Engineer: The target is a bacterial YdhG-like domain-containing protein: MKKSNDEKVQYFLDEIKIKNEGQFKILQKLRELVFKAHPKTIERIMYGGIMFSLSEDFGGIFLSKNHISFEFGKGFLLKDTKKLLEGTGKFRRHLKLFSIEDIKNKDVDFYIKQIG

The starting nanobody, numbered sequentially along its chain, is: QWQLVESGGGLVQAGGSLRLSCTASGFALSKVDSGWYRQTAGNEREWVAWILIEGYTDYADSVKGRFTISRDNAKNTVYLQMNSLKPEDTAVYYCAADLFDPSEGTFTDYWGQGTPVTVSS

Modelled complex:
Amino acid sequence: MKKSNDEKVQYFLDEIKIKNEGQFKILQKLRELVFKAHPKTIERIMYGGIMFSLSEDFGGIFLSKNHISFEFGKGFLLKDTKKLLEGTGKFRRHLKLFSIEDIKNKDVDFYIKQIG
Amino acid sequence: QWQLVESGGGLVQAGGSLRLSCTASGFALSKVDSGWYRQTAGNEREWVAWILIEGYTDYADSVKGRFTISRDNAKNTVYLQMNSLKPEDTAVYYCAADLFDPSEGTFTDYWGQGTPVTVSS
């Protein structure tokens, strides 16, 4: 995944690339998976991260000090046969990513492809 | 300082109705997903009803067709209209909101103090 069509998202990505190359690589790989599965996705900055939408917001990528979270707004609807999704509420689920290997190890693409 | 304050609970006969209210302060309910849980003595909290930012609603199977969740953004209040109440609806009802926690990078549930509802036969 190269550039964002959203100027604020692109500025955010450029900042992270300079400050934390590891997080930047995770962000870009996640964005690549999202746009590959859902090419019409719109992205914007929210909560210090990237929010994704189609007709409605469906999830996003949010940074913390120790990890990156991929959040699914209606995560309760996703098949979770591997029991990898986390979340304390009824609807939202997330995957915590501590390294780029977690994208594969936690099967992030499997969940992204289920967004309807 | 964030708060959720429930009201409207009480004693009601089976077949009756109650309307619970939950008013938020410190944040706007129009910007979060929110809803209701309940807890009977000796059991874990059970989800009841939820309303998303966009207005999508969903309900536990045990209350579908009897309970209705709604939100008044101008009053910063979420409601639970409970009709055709049964003794098994007896519980403490908790309002909840799903707030973003920047220190964790995730959304976390924030609960009110609860309002007791007793349905007598």

Analyst: All structures and binding outcomes here are computed predictions, not measurements.

Engineer: Could F107->H in CDR3 cost the binder some of its grip?

Analyst: Yes, the predicted grip loosens. F107 rests against the target's Y47, E71 and R92, whereas the histidine variant has no reliable placement. A smaller, more polar ring probably fills that site less well.

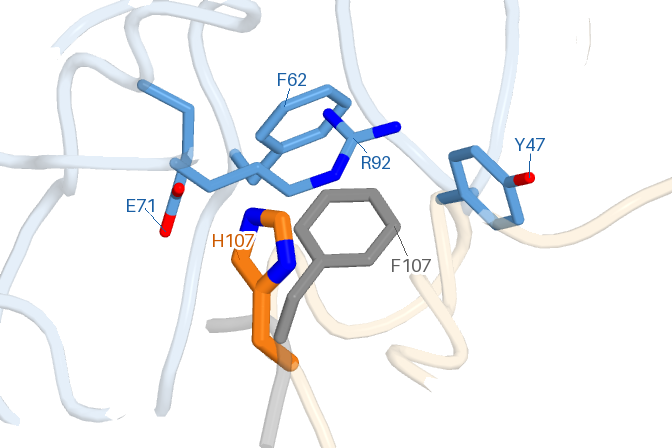
F107->H is overlaid on the earlier pose, with the old side chain gray, the new one orange, and target Y47, F62, E71 and R92 blue. The close-ups each come from a single predicted structure, whose polar contacts are dashed; only those that persist from model to model count as bonds in the text.

Engineer: I'm curious whether S103->I in CDR3 holds the target more firmly than the working design does.

Analyst: No, about as firmly in the prediction. Serine grazes the target's S64, and isoleucine makes a backbone hydrogen bond to it. That brings no clear benefit, so S103 stays.

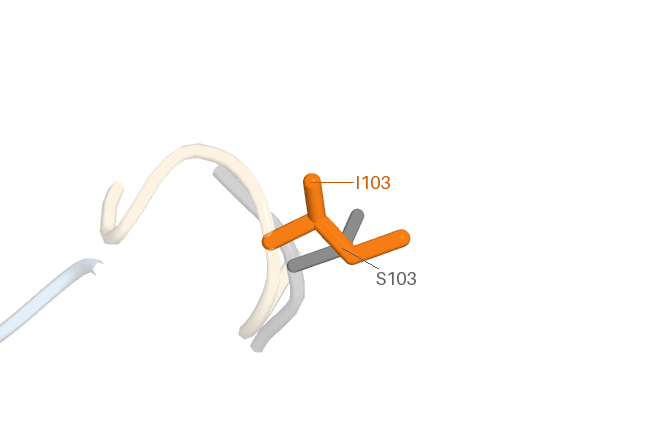
S103->I is shown with no target residue close enough to draw.

Engineer: Any binding penalty from F107->L?

Analyst: Yes, a predicted penalty. No dependable pose replaces the ring's contacts with target Y47, E71 and R92. Leucine is hydrophobic too, so phenylalanine's size and flat face seem to matter.

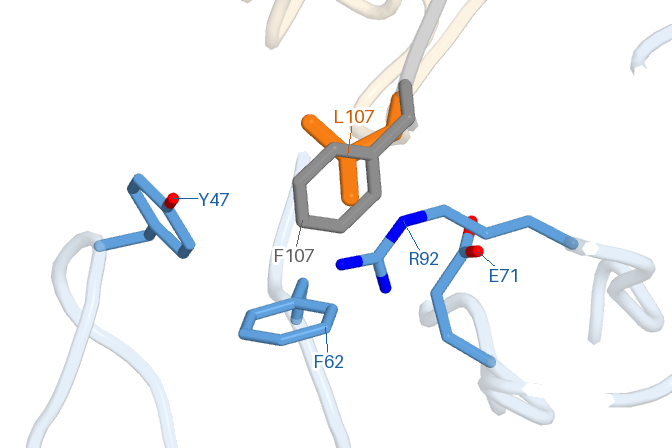
F107->L is shown with target Y47, F62, E71 and R92.

Engineer: Could F100->V in CDR3 weaken the hold?

Analyst: Yes, the modelled hold weakens. F100 lies against the target's aromatic Y47 and F62, and with valine the binder's placement becomes uncertain. Valine may be too short to replace that ring, so F100 remains.

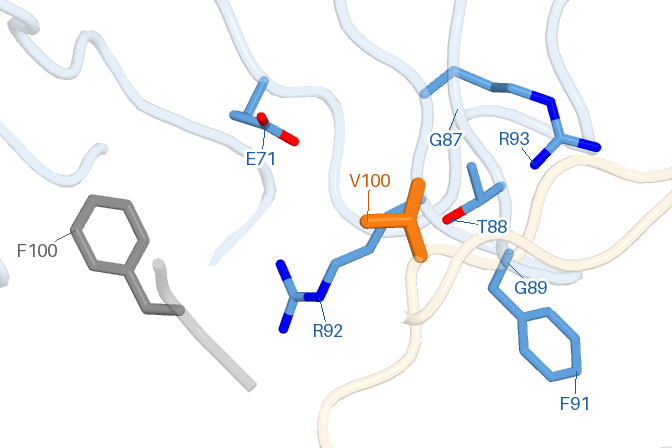
F100->V is overlaid on the earlier pose, with target residues including E71, F91 and R92.

Engineer: I'd appreciate your view on whether D109->E in CDR3 binds the target more firmly.

Analyst: Yes, more firmly, as computed. Aspartate only skims the target's T88 and G89, while glutamate settles against G89 and hydrogen-bonds to the backbone of K90. The extra methylene apparently brings the same charge within reach of that loop. E109 joins the working design.

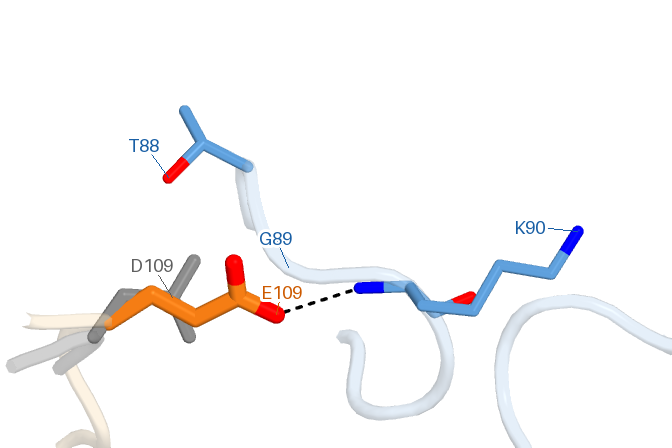
D109->E is shown with target T88, G89 and K90.

Engineer: Any penalty from D58->E in CDR2?

Analyst: None predicted, and no bonus either. Both acids lean on the target's F91, so extra length seems to add nothing here. D58 stays.

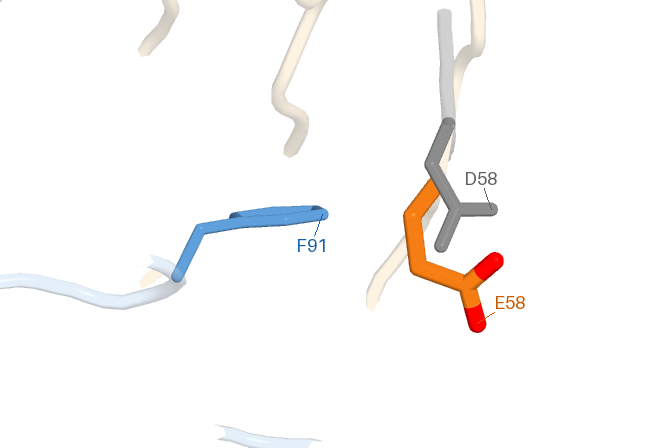
D58->E is shown beside target F91.

Engineer: Could Y56->F in CDR2 cost some grip?

Analyst: No, the expected grip stays about as before. Tyrosine rests on the target's F91, while phenylalanine just brushes its K74. The hydroxyl looks dispensable, but the working design keeps Y56.

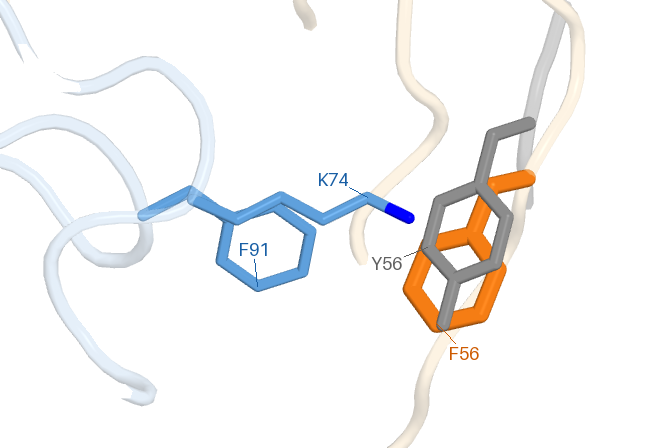
Y56->F is shown with target K74 and F91.

Engineer: Does F107->D leave the target more firmly bound?

Analyst: No, far less firmly in the prediction, and without a trustworthy pose. Aspartate removes the ring that meets target Y47, E71 and R92, and would put a negative charge near E71. Both effects could contribute, and F107 stays.

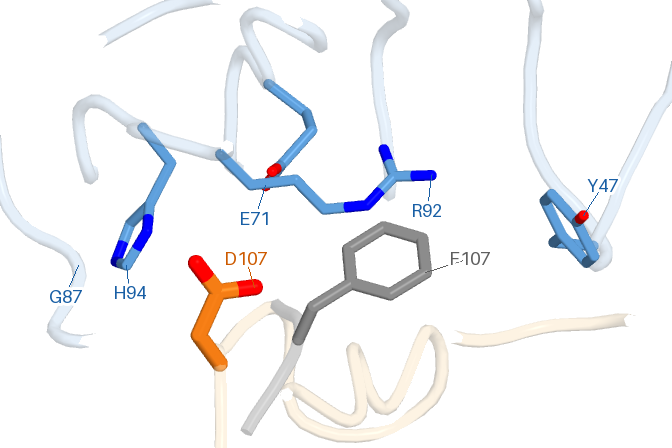
F107->D is shown with target residues including Y47, E71, R92 and H94.

Engineer: Any penalty from D98->T together with E104->Y, both in CDR3?

Analyst: Yes, a large predicted penalty. In the working design, D98 lightly touches target R92, while E104 makes a backbone hydrogen bond to target H67 and a salt bridge with K96. The variant cannot be placed reliably. Losing acids near these basic residues may hurt, but neither mutation can be blamed alone, and neither is kept.

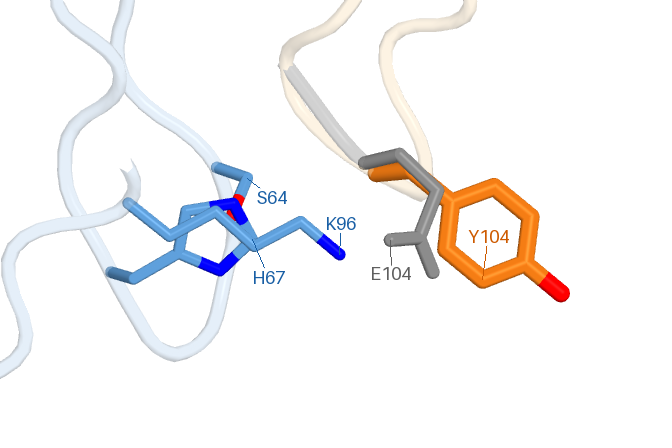
E104->Y is shown with target S64, H67 and K96.

Engineer: Could I53->L in CDR2 with G105->R in CDR3 loosen the grip?

Analyst: Yes, the computed grip loosens greatly. I53 grazes target R92 and G105 makes a backbone hydrogen bond to target S69, but the variant's pose is unresolved. Arginine may crowd the close approach to that strand, although the pairing leaves the cause open. Both are dropped.

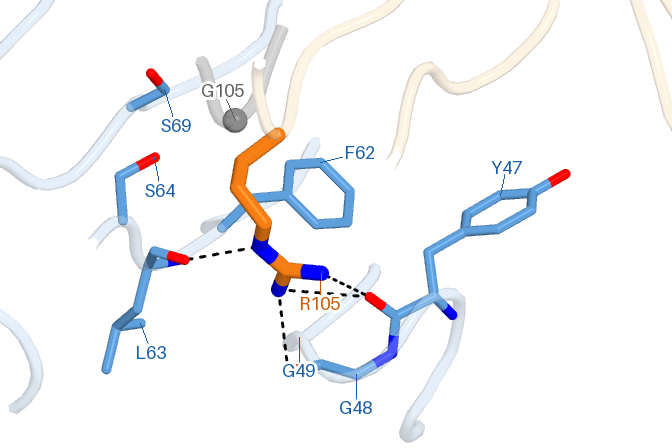
G105->R is shown with target residues including Y47, F62, S64 and S69.

Engineer: I'm curious whether I53->Y gives a firmer hold than the working design.

Analyst: Yes, a firmer predicted hold. Isoleucine hardly reaches target R92, whereas tyrosine lies against target D57 and hydrogen-bonds to it. A long ring with a polar tip plausibly suits that acidic loop. Y53 is carried forward alongside E109.

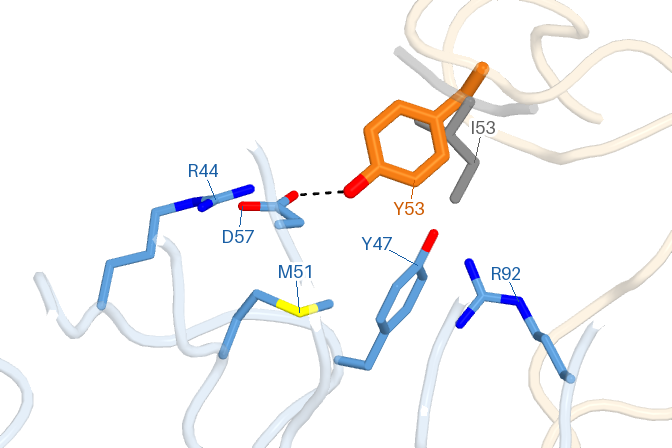
I53->Y is shown with target R44, Y47, M51, D57 and R92.

Engineer: Any penalty from P102->I in CDR3?

Analyst: Yes, a modelled penalty. Proline skims target L63 and S64, while isoleucine makes no lasting contact, although the binder's S103 gains a backbone hydrogen bond to S64. These contacts don't explain the loss well. Proline may help shape the loop, and it stays.

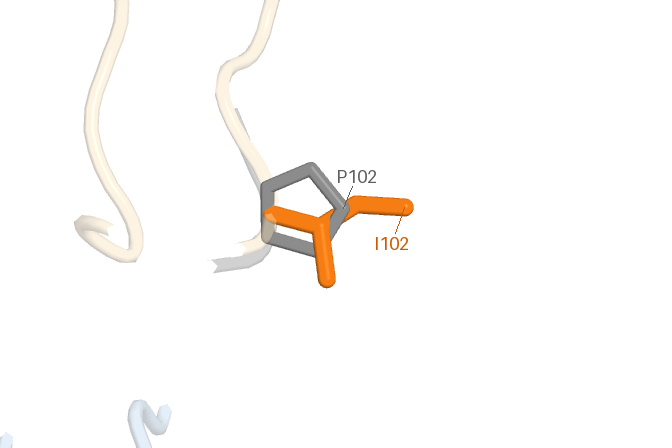
P102->I is shown with no target residue near enough to draw.

Engineer: Could Y56->D with D98->W cost the binder some grip?

Analyst: Yes, the predicted grip falls sharply. In the current working design, Y56 rests against target K74 and F91, and D98 forms a salt bridge with target R92. The variant has no credible pose. Losing the ring, losing the salt bridge or adding tryptophan's bulk could each be responsible, and neither mutation is kept.

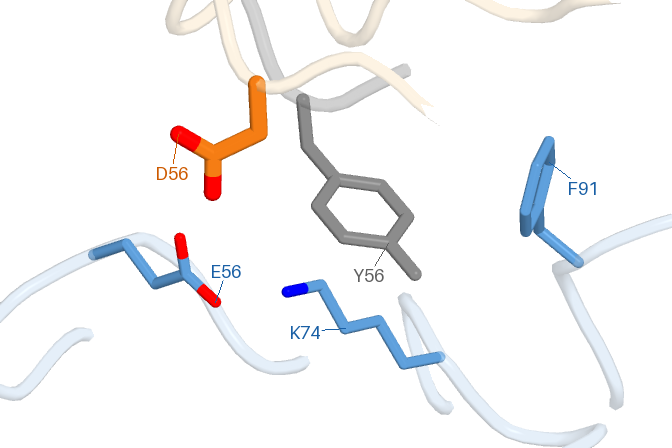
Y56->D is shown with target E56, K74 and F91.

Engineer: I'd value your insight on whether V32->W in CDR1 with Y53->Q binds more firmly.

Analyst: No, less firmly, as modelled. Tryptophan reaches target Y47, where valine has no consistent contact. However, glutamine only brushes target M46, Y47 and D57, giving up tyrosine's hydrogen bond and close fit to D57, and the binder's Y56 loses contact with target F91. Those losses may outweigh the gain, though the mutations aren't separated. V32 and Y53 remain.

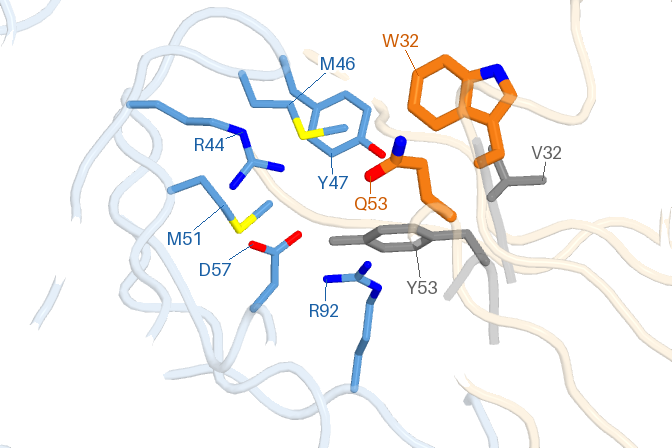
Y53->Q and V32->W are shown with target residues including M46, Y47 and D57.

Engineer: Any penalty from F100->I?

Analyst: Yes, a computed penalty. Isoleucine meets the same target residues, Y47 and F62, so the contacts alone don't explain it. Since valine also falls short, an aromatic ring probably fits those rings better than a branched side chain. F100 stays.

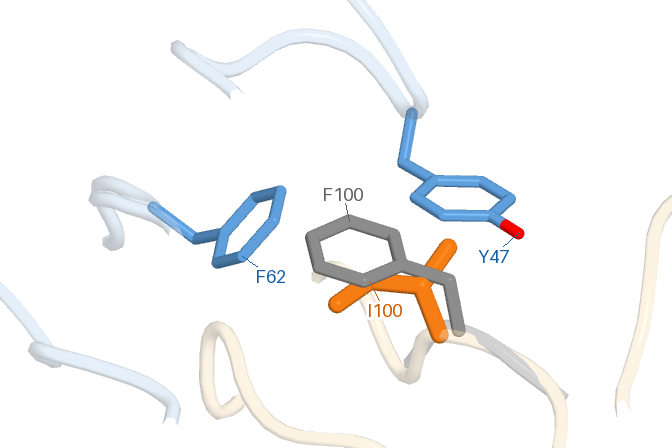
F100->I is shown with target Y47 and F62.

Engineer: Could K31->I in CDR1 with L52->N in CDR2 cost some grip?

Analyst: No, the predicted grip tightens. Position 31 keeps its backbone hydrogen bond to target Y47, while position 52 stays against target F91 but leaves K74. Elsewhere, the binder's W50 gains contact with target K90 and its D58 with F91, while its W47 loses F91. The fit around that target loop may improve, but neither mutation earns the credit alone. Both enter the working design.

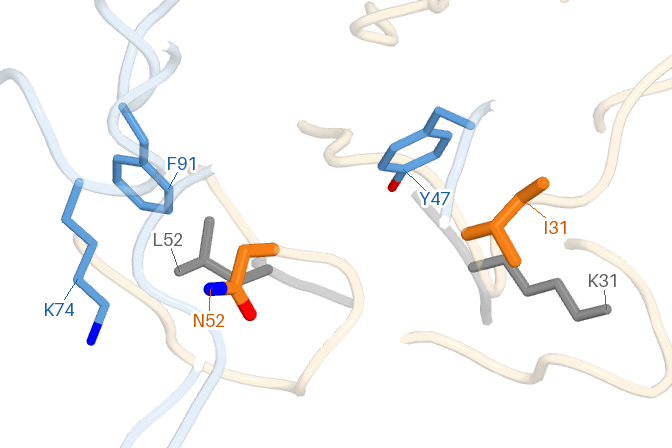
L52->N and K31->I are shown with target Y47, K74 and F91.

Engineer: Which design ranks best overall?

Analyst: The one carrying K31->I, L52->N, I53->Y and D109->E, which is predicted to bind far better than the start and has a confidently modelled interface: QWQLVESGGGLVQAGGSLRLSCTASGFALSIVDSGWYRQTAGNEREWVAWINYEGYTDYADSVKGRFTISRDNAKNTVYLQMNSLKPEDTAVYYCAADLFDPSEGTFTEYWGQGTPVTVSS

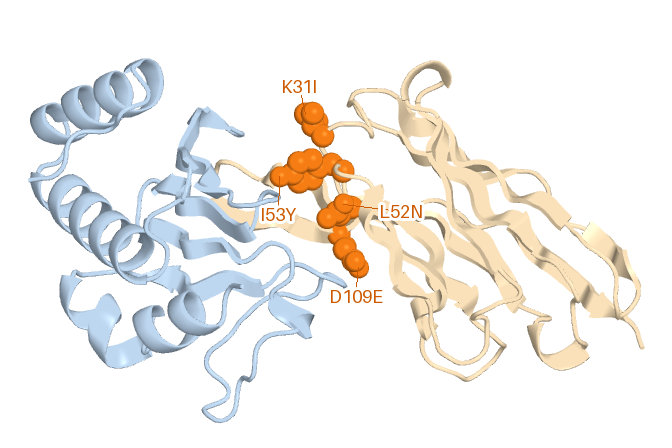
The final complex shows the target in pale blue and the binder in pale orange, with side chains that differ from the start as orange spheres.

Engineer: What does this target want from a binder?

Analyst: The predictions favor phenylalanine at binder positions 100 and 107, the first against target Y47 and F62 and the second against Y47, E71 and R92. They also favor polar groups with enough reach: Y53 for target D57, and E109 for the target loop around G89. I31 and N52 are supported only as a pair.

In the best model, the binder's D33 and E104 form salt bridges with target R92 and K96, respectively. Its E104 and G105 make backbone hydrogen bonds to target H67 and S69, while its W50, N52, Y56 and D58 gather around target F91.

The predictions tolerate S103->I, D58->E and Y56->F without rewarding them. They argue against smaller side chains at binder positions 100 and 107, especially aspartate at 107, and against isoleucine in place of P102. Changing the binder's D98, E104 or G105 also looks risky, though that evidence comes only from paired mutations.